The binder covers a patch of helices and loops on a bacterial OmpA-like domain-containing protein, where hydrophobic side chains lie among charged ones. It is a 92-residue minibinder that meets this surface mainly with its strands.

Target sequence: MVPARRPRGGVYELEIVDEAGLDLSVEFDADALLAALTKDGRVALYGILFDVDRATRQPGSGEVLDTIASIMSAQPGLRLEVQGHTDSTGTAERNRTLSQERAAAVVSVLQLYGVDASRLEARGFGPDQPIGDNSTENGRQRNRRVELVRLP

Starting binder: MIYRRLSDGLYEMYAEKRGNNGLNPVIDYIEDDEIIYRAFVAYEDKKVKMLVIDDNGKILSEEEFESDAKTMEELFDVVEEAIIKFIEKAKQ

Predicted structure:
Amino acid sequence: MVPARRPRGGVYELEIVDEAGLDLSVEFDADALLAALTKDGRVALYGILFDVDRATRQPGSGEVLDTIASIMSAQPGLRLEVQGHTDSTGTAERNRTLSQERAAAVVSVLQLYGVDASRLEARGFGPDQPIGDNSTENGRQRNRRVELVRLP
Amino acid sequence: MIYRRLSDGLYEMYAEKRGNNGLNPVIDYIEDDEIIYRAFVAYEDKKVKMLVIDDNGKILSEEEFESDAKTMEELFDVVEEAIIKFIEKAKQ
Repeated sequence: MVPARRPRGGVYELEIVDEAGLDLSVEFDADALLAALTKDGRVALYGILFDVDRATRQPGSGEVLDTIASIMSAQPGLRLEVQGHTDSTGTAERNRTLSQERAAAVVSVLQLYGVDASRLEARGFGPDQPIGDNSTENGRQRNRRVELVRLP
Repeated sequence: MIYRRLSDGLYEMYAEKRGNNGLNPVIDYIEDDEIIYRAFVAYEDKKVKMLVIDDNGKILSEEEFESDAKTMEELFDVVEEAIIKFIEKAKQ
């Protein structure tokens, strides 16, 4: 990895060879993503677009979503429901609204990257579908996710 | 490959890898070390499409305009102008 150089009092482009995505708690691999969608019909994405820990912002969200768009381009029959999920912090009503907005944003980025709107659905579940223990931070992180689910 | 552009002021702009279609700019507008807005850009056939979202995922803007940009640096300049206009309007 080549060290990054930051401007001091001026504007110039920093050249970064690789800036590792910090917060994918699930290993991102384009082949694994394709396999999960093809074989299991679903995949969970963590830290995509919206991160509760803002200090660990991931510049790779566009790459992940562009990879999904490319998969969908290669499989023209593939339709996806984008599902937003939260942990149990706060009210369920607010979390359902927030998760719906997050799902819609993911759909909009996929459309920006060329996926036809008719192939995408957005749905927010708030905290109603936990997969981790909300009493622990690790469990809450697992619940704060976007799922992609293949539609018939 | 990620290219990061920092400028004096309130935003970071960088390109993210895009499958086999080249690089797409992403712009983070930052205040006090917090991302306030994030913009995603697609550029194809002389059309720039820009989607701006807030830190909760709410879509704030969807814009499309033409550009003759031929290099990533020229695309960054065009996108930078667009995001600055958005930010100035959003703060009024």

All structures and effects on binding are computed predictions, not measurements. Each candidate makes substitutions in the template, the best binder so far. Contact partners always belong to the target.

What follows from changing isoleucine 35 to aspartate and glycine 57 to valine? Binder Ile35 rests against target Arg57, while binder Gly57 grazes Phe50, Glu101 and Ala105. The calculation disfavors the pair. Val57 reaches Leu49 and Phe50, but Asp35 has no lasting partner and binder Ile53 leaves Phe50, losses that may outweigh the gain.

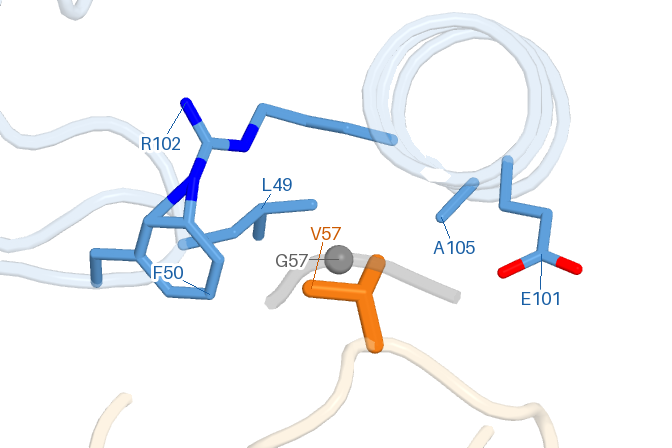
Glycine 57 to valine, old residue gray and new orange, with target residues including Leu49 and Phe50 in blue. The close-ups each come from a single predicted structure, whose polar contacts are dashed; the description keeps to bonds found in a majority of the models.

How does a candidate fare with aspartate 8 to asparagine, isoleucine 35 to glutamate, alanine 42 to arginine and isoleucine 59 to arginine? Asp8 has no regular partner, Ile35 meets Arg57, Ala42 meets Leu112, and Ile59 brushes Ala104 and Ser108. Predicted affinity decreases. Arg42 adds Tyr113 and Arg59 hydrogen-bonds to Ser108, but an acid at position 35 again loses contact, possibly explaining the decline.

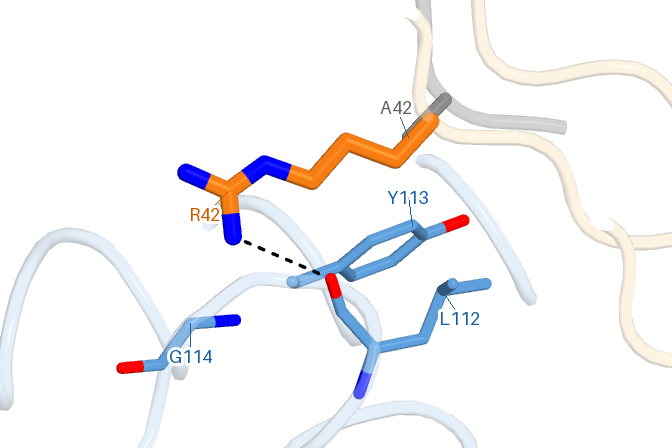
Alanine 42 to arginine near target Leu112 and Tyr113, with the old binder overlaid on the new pose.

What about alanine 42 to tryptophan with aspartate 54 to glutamate? Ala42 sits against Leu112, and Asp54 skims Phe50. This is predicted to be very damaging. No reliable binding arrangement emerges, so crowding by the large ring is only a guess.

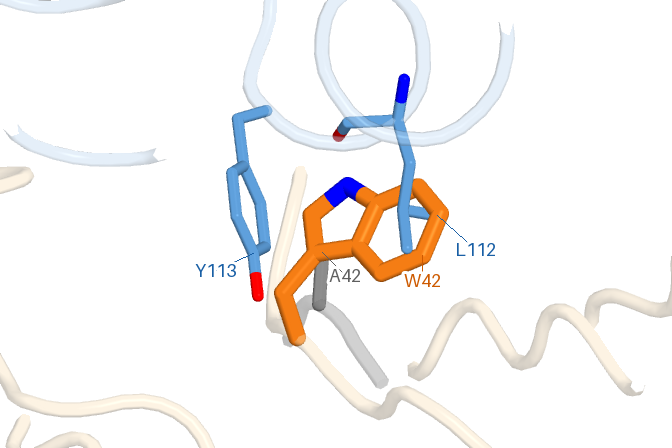
Alanine 42 to tryptophan, placed on the earlier pose beside target Leu112 and Tyr113.

Do glutamate 62 to lysine and alanine 90 to glutamate matter? Glu62 just reaches Ser108, and Ala90, in the binder's helix, has no steady contact. The predicted effect is positive, and this candidate becomes the template. Neither position gains contacts, but the binder shifts: its Ile35 and Arg38 meet Phe50 and its Ile53 meets Leu49, while its Leu51 leaves Val109. Better coverage of the target's hydrophobic loop may be responsible.

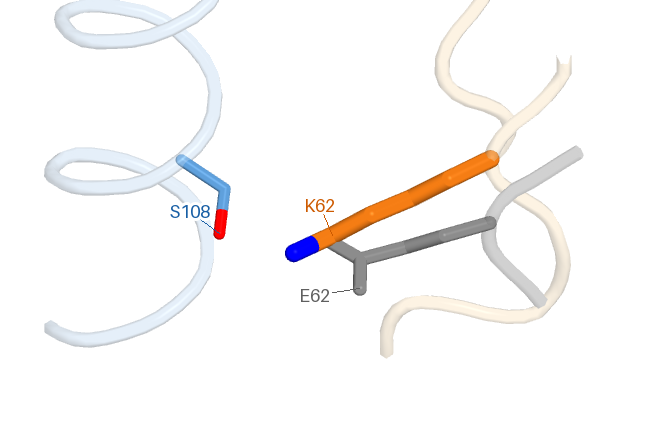
Glutamate 62 to lysine beside target Ser108.

What comes of arginine 4 to lysine with phenylalanine 40 to methionine? Arg4 forms a salt bridge with Glu15, and Phe40, on the fourth strand, contacts Leu49, Ser61, Gly62 and Val109. The candidate is disfavored by the calculation. The binder sits differently, with the salt bridge gone and Met40 against Ser108 and Val109. A flexible chain may anchor it less well than a ring.

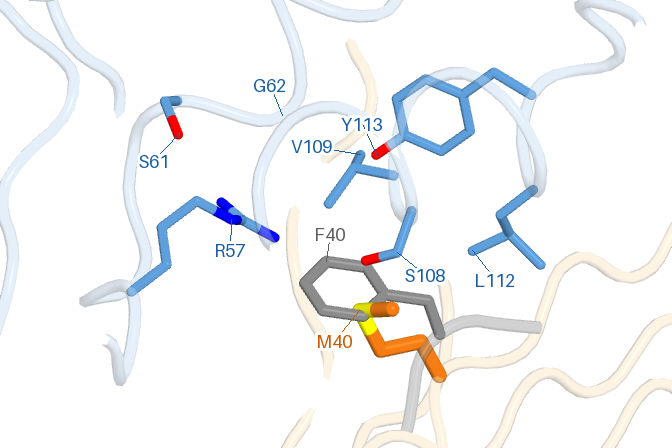
Phenylalanine 40 to methionine among target Ser61, Gly62, Ser108 and Val109.

How does alanine 42 to arginine fare alongside arginine 18 to lysine? Ala42 touches Leu112, and Arg18 touches Tyr113. The pair is predicted to be tolerated, with essentially no change, and the template stays. Lys18 loses Tyr113, while Arg42 lies against it and hydrogen-bonds to its backbone, perhaps an even trade.

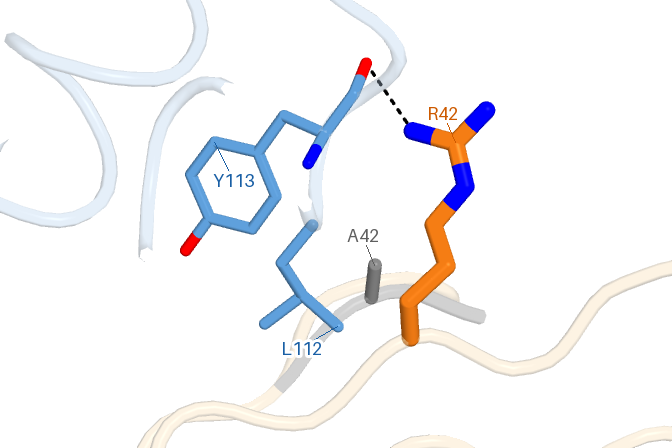
Alanine 42 to arginine beside target Leu112 and Tyr113.

What happens with arginine 18 to glutamine, isoleucine 35 to glutamate, leucine 51 to phenylalanine and lysine 62 to methionine? Arg18 contacts Tyr113, Ile35 contacts Phe50 and Arg54, and Leu51 meets Ser108, which Lys62 grazes. Predicted affinity decreases sharply. The binder cannot be placed with confidence, leaving the cause open, though an acid seems a poor neighbor for target Phe50.

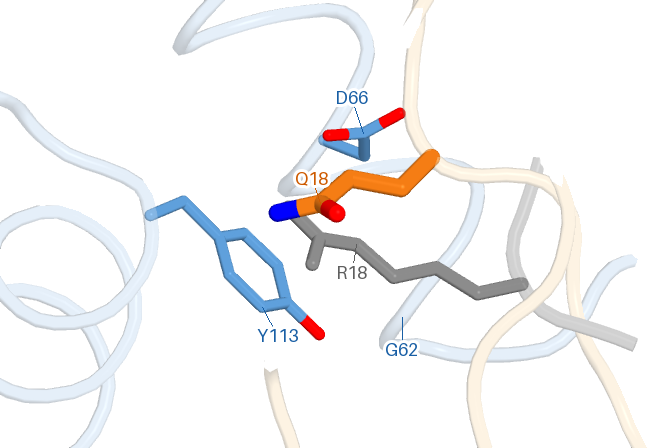
Arginine 18 to glutamine, placed on the earlier pose near target Asp66 and Tyr113.

What of aspartate 8 to glutamine, arginine 18 to glycine, asparagine 56 to glutamine and isoleucine 59 to valine? Asp8 lacks a partner, Arg18 meets Tyr113, Asn56 touches Leu98 and makes a backbone hydrogen bond to Arg102, and Ile59 meets Ala105. The predicted effect is strongly negative. There is no trustworthy pose, but glycine may loosen the second strand.

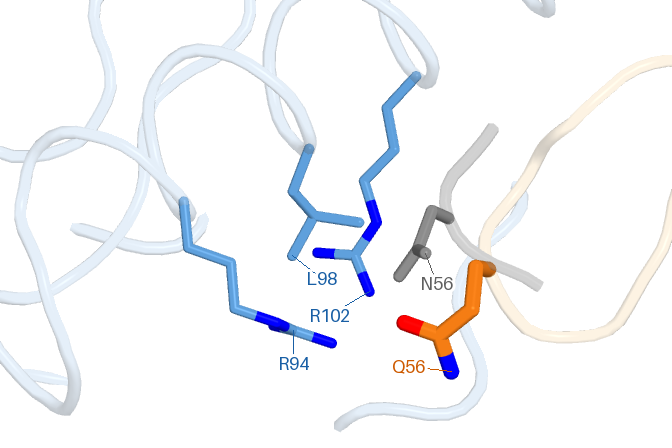
Asparagine 56 to glutamine near target Arg94, Leu98 and Arg102.

How do proline 25 to alanine, phenylalanine 40 to tyrosine, aspartate 54 to asparagine and phenylalanine 76 to methionine fare? Phe40 contacts Leu49, Ser61, Gly62 and Val109, Asp54 brushes Phe50, and the others have no steady partners. The set is predicted to be advantageous and enters the template. Tyr40 lies against Leu49, Leu65 and Val109 and hydrogen-bonds to Ser61 and the Leu49 backbone. The Ala25 backbone bonds to Tyr113, plausibly using the amide hydrogen that proline lacks. Binder Tyr14 also gains Gly62, Glu63 and a hydrogen bond to Asp66. No single substitution can take the credit.

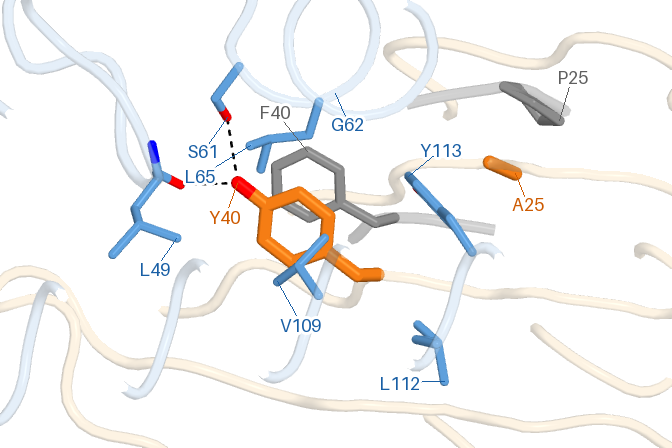
Phenylalanine 40 to tyrosine and proline 25 to alanine, with target Leu49, Ser61, Leu65, Val109 and Tyr113.

What results from methionine 1 to lysine, alanine 25 to isoleucine, tyrosine 40 to methionine and alanine 42 to tyrosine? Met1 grazes Arg57, Ala25 and Tyr40 hold the contacts just described, and Ala42 meets Leu112 and Tyr113. The calculation strongly disfavors this candidate. Lys1 reaches Ile16 and Tyr42 keeps both neighbors, but the hydrogen bonds from binder positions 14, 25 and 40 disappear. Added bulk at 25 and 42 may unseat the strands.

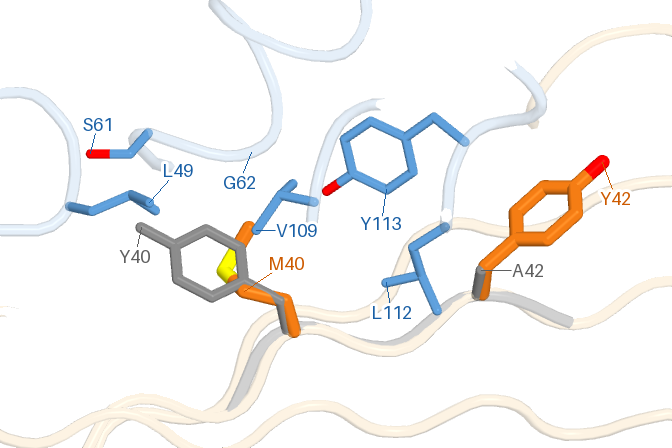
Tyrosine 40 to methionine and alanine 42 to tyrosine near target Val109, Leu112 and Tyr113, with the old binder overlaid on the new pose.

What do glutamate 16 to lysine and valine 78 to alanine do? Glu16 lightly touches Asp66, and Val78 has no regular partner. Predicted affinity increases, and both substitutions join the template. Lys16 still only grazes Asp66, but may relieve repulsion between acids. Binder Val26 gains Gly62, and Tyr40 gains Tyr113 while losing its hydrogen bonds, which suggests they are dispensable.

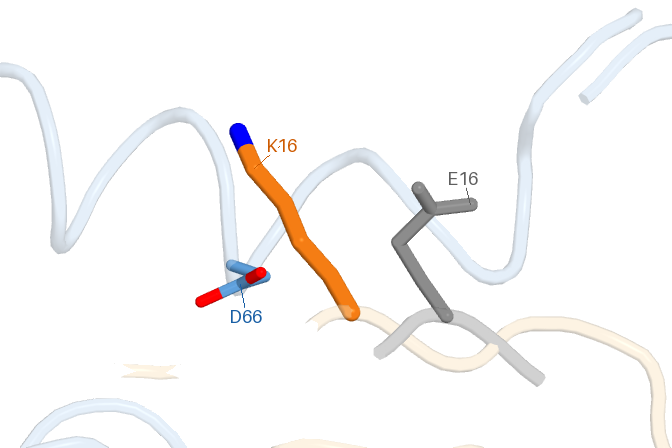
Glutamate 16 to lysine beside target Asp66.

How about methionine 1 to lysine, aspartate 32 to glutamate, arginine 38 to alanine and lysine 49 to arginine? Met1 has no steady contact, Asp32 skims Arg8, Arg38 leans on Phe50, and Lys49 on Leu112. The predicted effect is large and negative. Lys1 forms a salt bridge with Glu63 and Arg49 keeps Leu112, but Ala38 loses Phe50 and binder Ala25 its bond to Tyr113. Shortening position 38 may remove an important support.

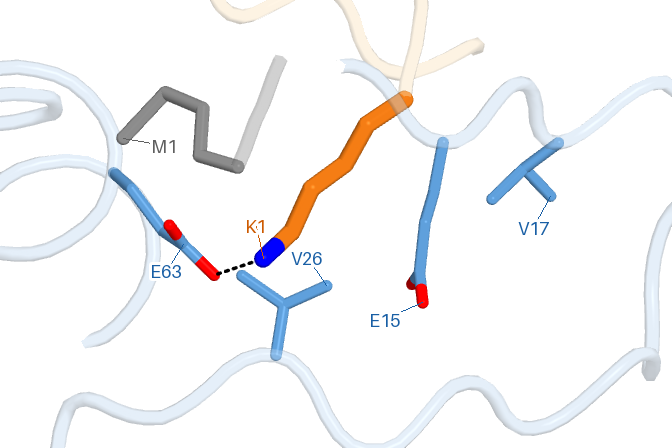
Methionine 1 to lysine near target Glu15 and Glu63, with the old binder overlaid on the new pose.

Where do arginine 18 to tyrosine, glutamate 34 to phenylalanine, arginine 38 to lysine and aspartate 55 to serine lead? Arg18 now only brushes Tyr113, Glu34 lacks a partner, Arg38 meets Phe50, and Asp55 skims Leu49 through Val52. The combination is predicted to be severely damaging. Without a dependable pose, contacts cannot explain why.

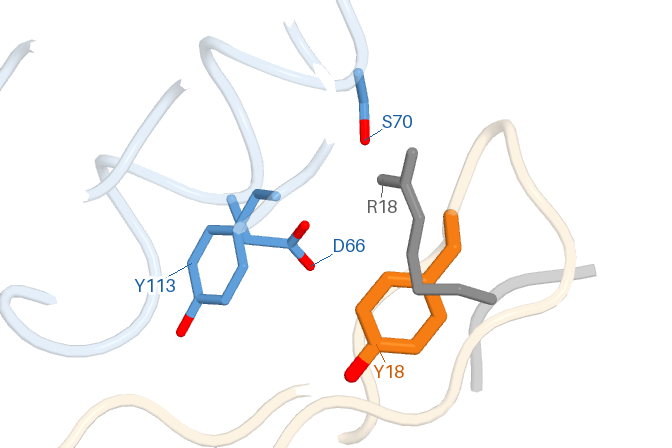
Arginine 18 to tyrosine, placed on the earlier pose near target Asp66, Ser70 and Tyr113.

What is the effect of leucine 10 to serine with aspartate 55 to glutamate? Leu10 has no lasting contact, and Asp55 lightly touches the loop around target Phe50. Predicted affinity decreases. Ser10 grazes Arg6 and Glu55 grazes Phe50, while binder Tyr14 loses Asp66, so the cost may be indirect.

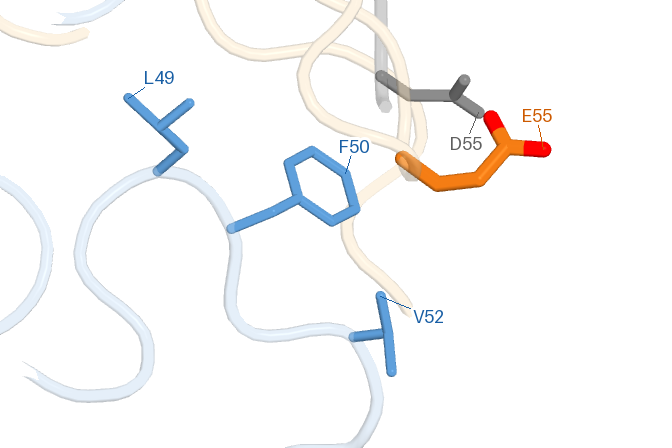
Aspartate 55 to glutamate beside target Leu49, Phe50 and Val52.

What follows from tyrosine 14 to glutamine, asparagine 24 to tyrosine, tyrosine 40 to phenylalanine and lysine 62 to asparagine? Tyr14 and Asn24 hydrogen-bond to Asp66, Tyr40 contacts Leu65, Val109 and Tyr113, and Lys62 brushes Ser108. This candidate is heavily disfavored by the calculation. Gln14 loses contact, Tyr24 touches Asp66 without bonding, and Phe40 returns to its earlier neighbors. Losing the hydrogen bonds to target Asp66 probably contributes.

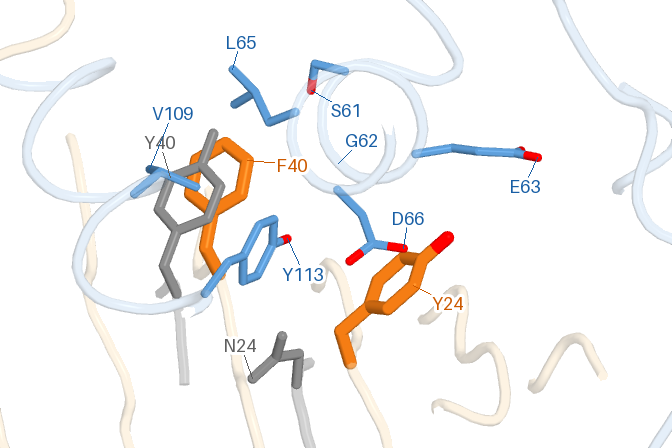
Tyrosine 40 to phenylalanine and asparagine 24 to tyrosine, with target Leu65, Asp66, Val109 and Tyr113.

The best design carries Lys16, Ala25, Tyr40, Asn54, Lys62, Met76, Ala78 and Glu90. The calculation greatly favors it over the start, and its interface is modelled with confidence.

Final binder: MIYRRLSDGLYEMYAKKRGNNGLNAVIDYIEDDEIIYRAYVAYEDKKVKMLVINDNGKILSKEEFESDAKTMEELMDAVEEAIIKFIEKEKQ

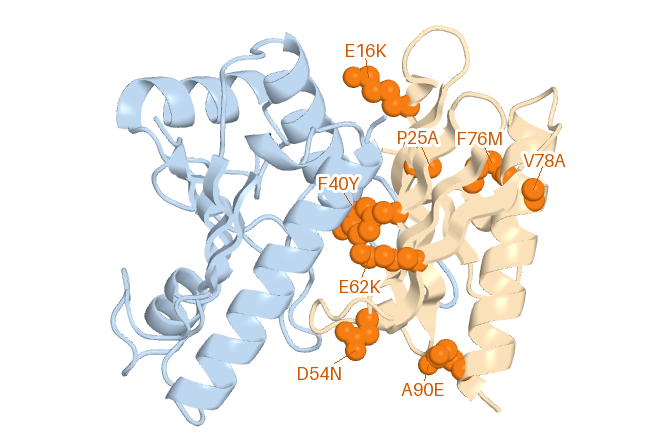
The final complex, with the target pale blue, the binder pale orange and substituted side chains as orange spheres.

Against this target, the predictions favor strands that combine hydrophobic packing with hydrogen bonds. An aromatic residue at binder position 40, tyrosine in the best design, covers target Leu65, Val109 and Tyr113. The binder's aliphatic Ile35 and Ile53 and long Arg38 cover target Leu49 and Phe50, while its Ala42, Lys49, Leu51 and Ile59 line the helix from target Ala105 to Tyr113. Binder Tyr14 and Asn24 supply hydrogen-bond donors to target Asp66, with Lys16 nearby, and the backbones of binder Ala25 and Asn56 bond to target Tyr113 and Arg102.

The predictions disfavor binders with an acid at 35, methionine at 40, a large ring at 42, a replacement for Arg38, or an uncharged residue at 18. Each of these appears only alongside other substitutions, so their individual costs remain inferences.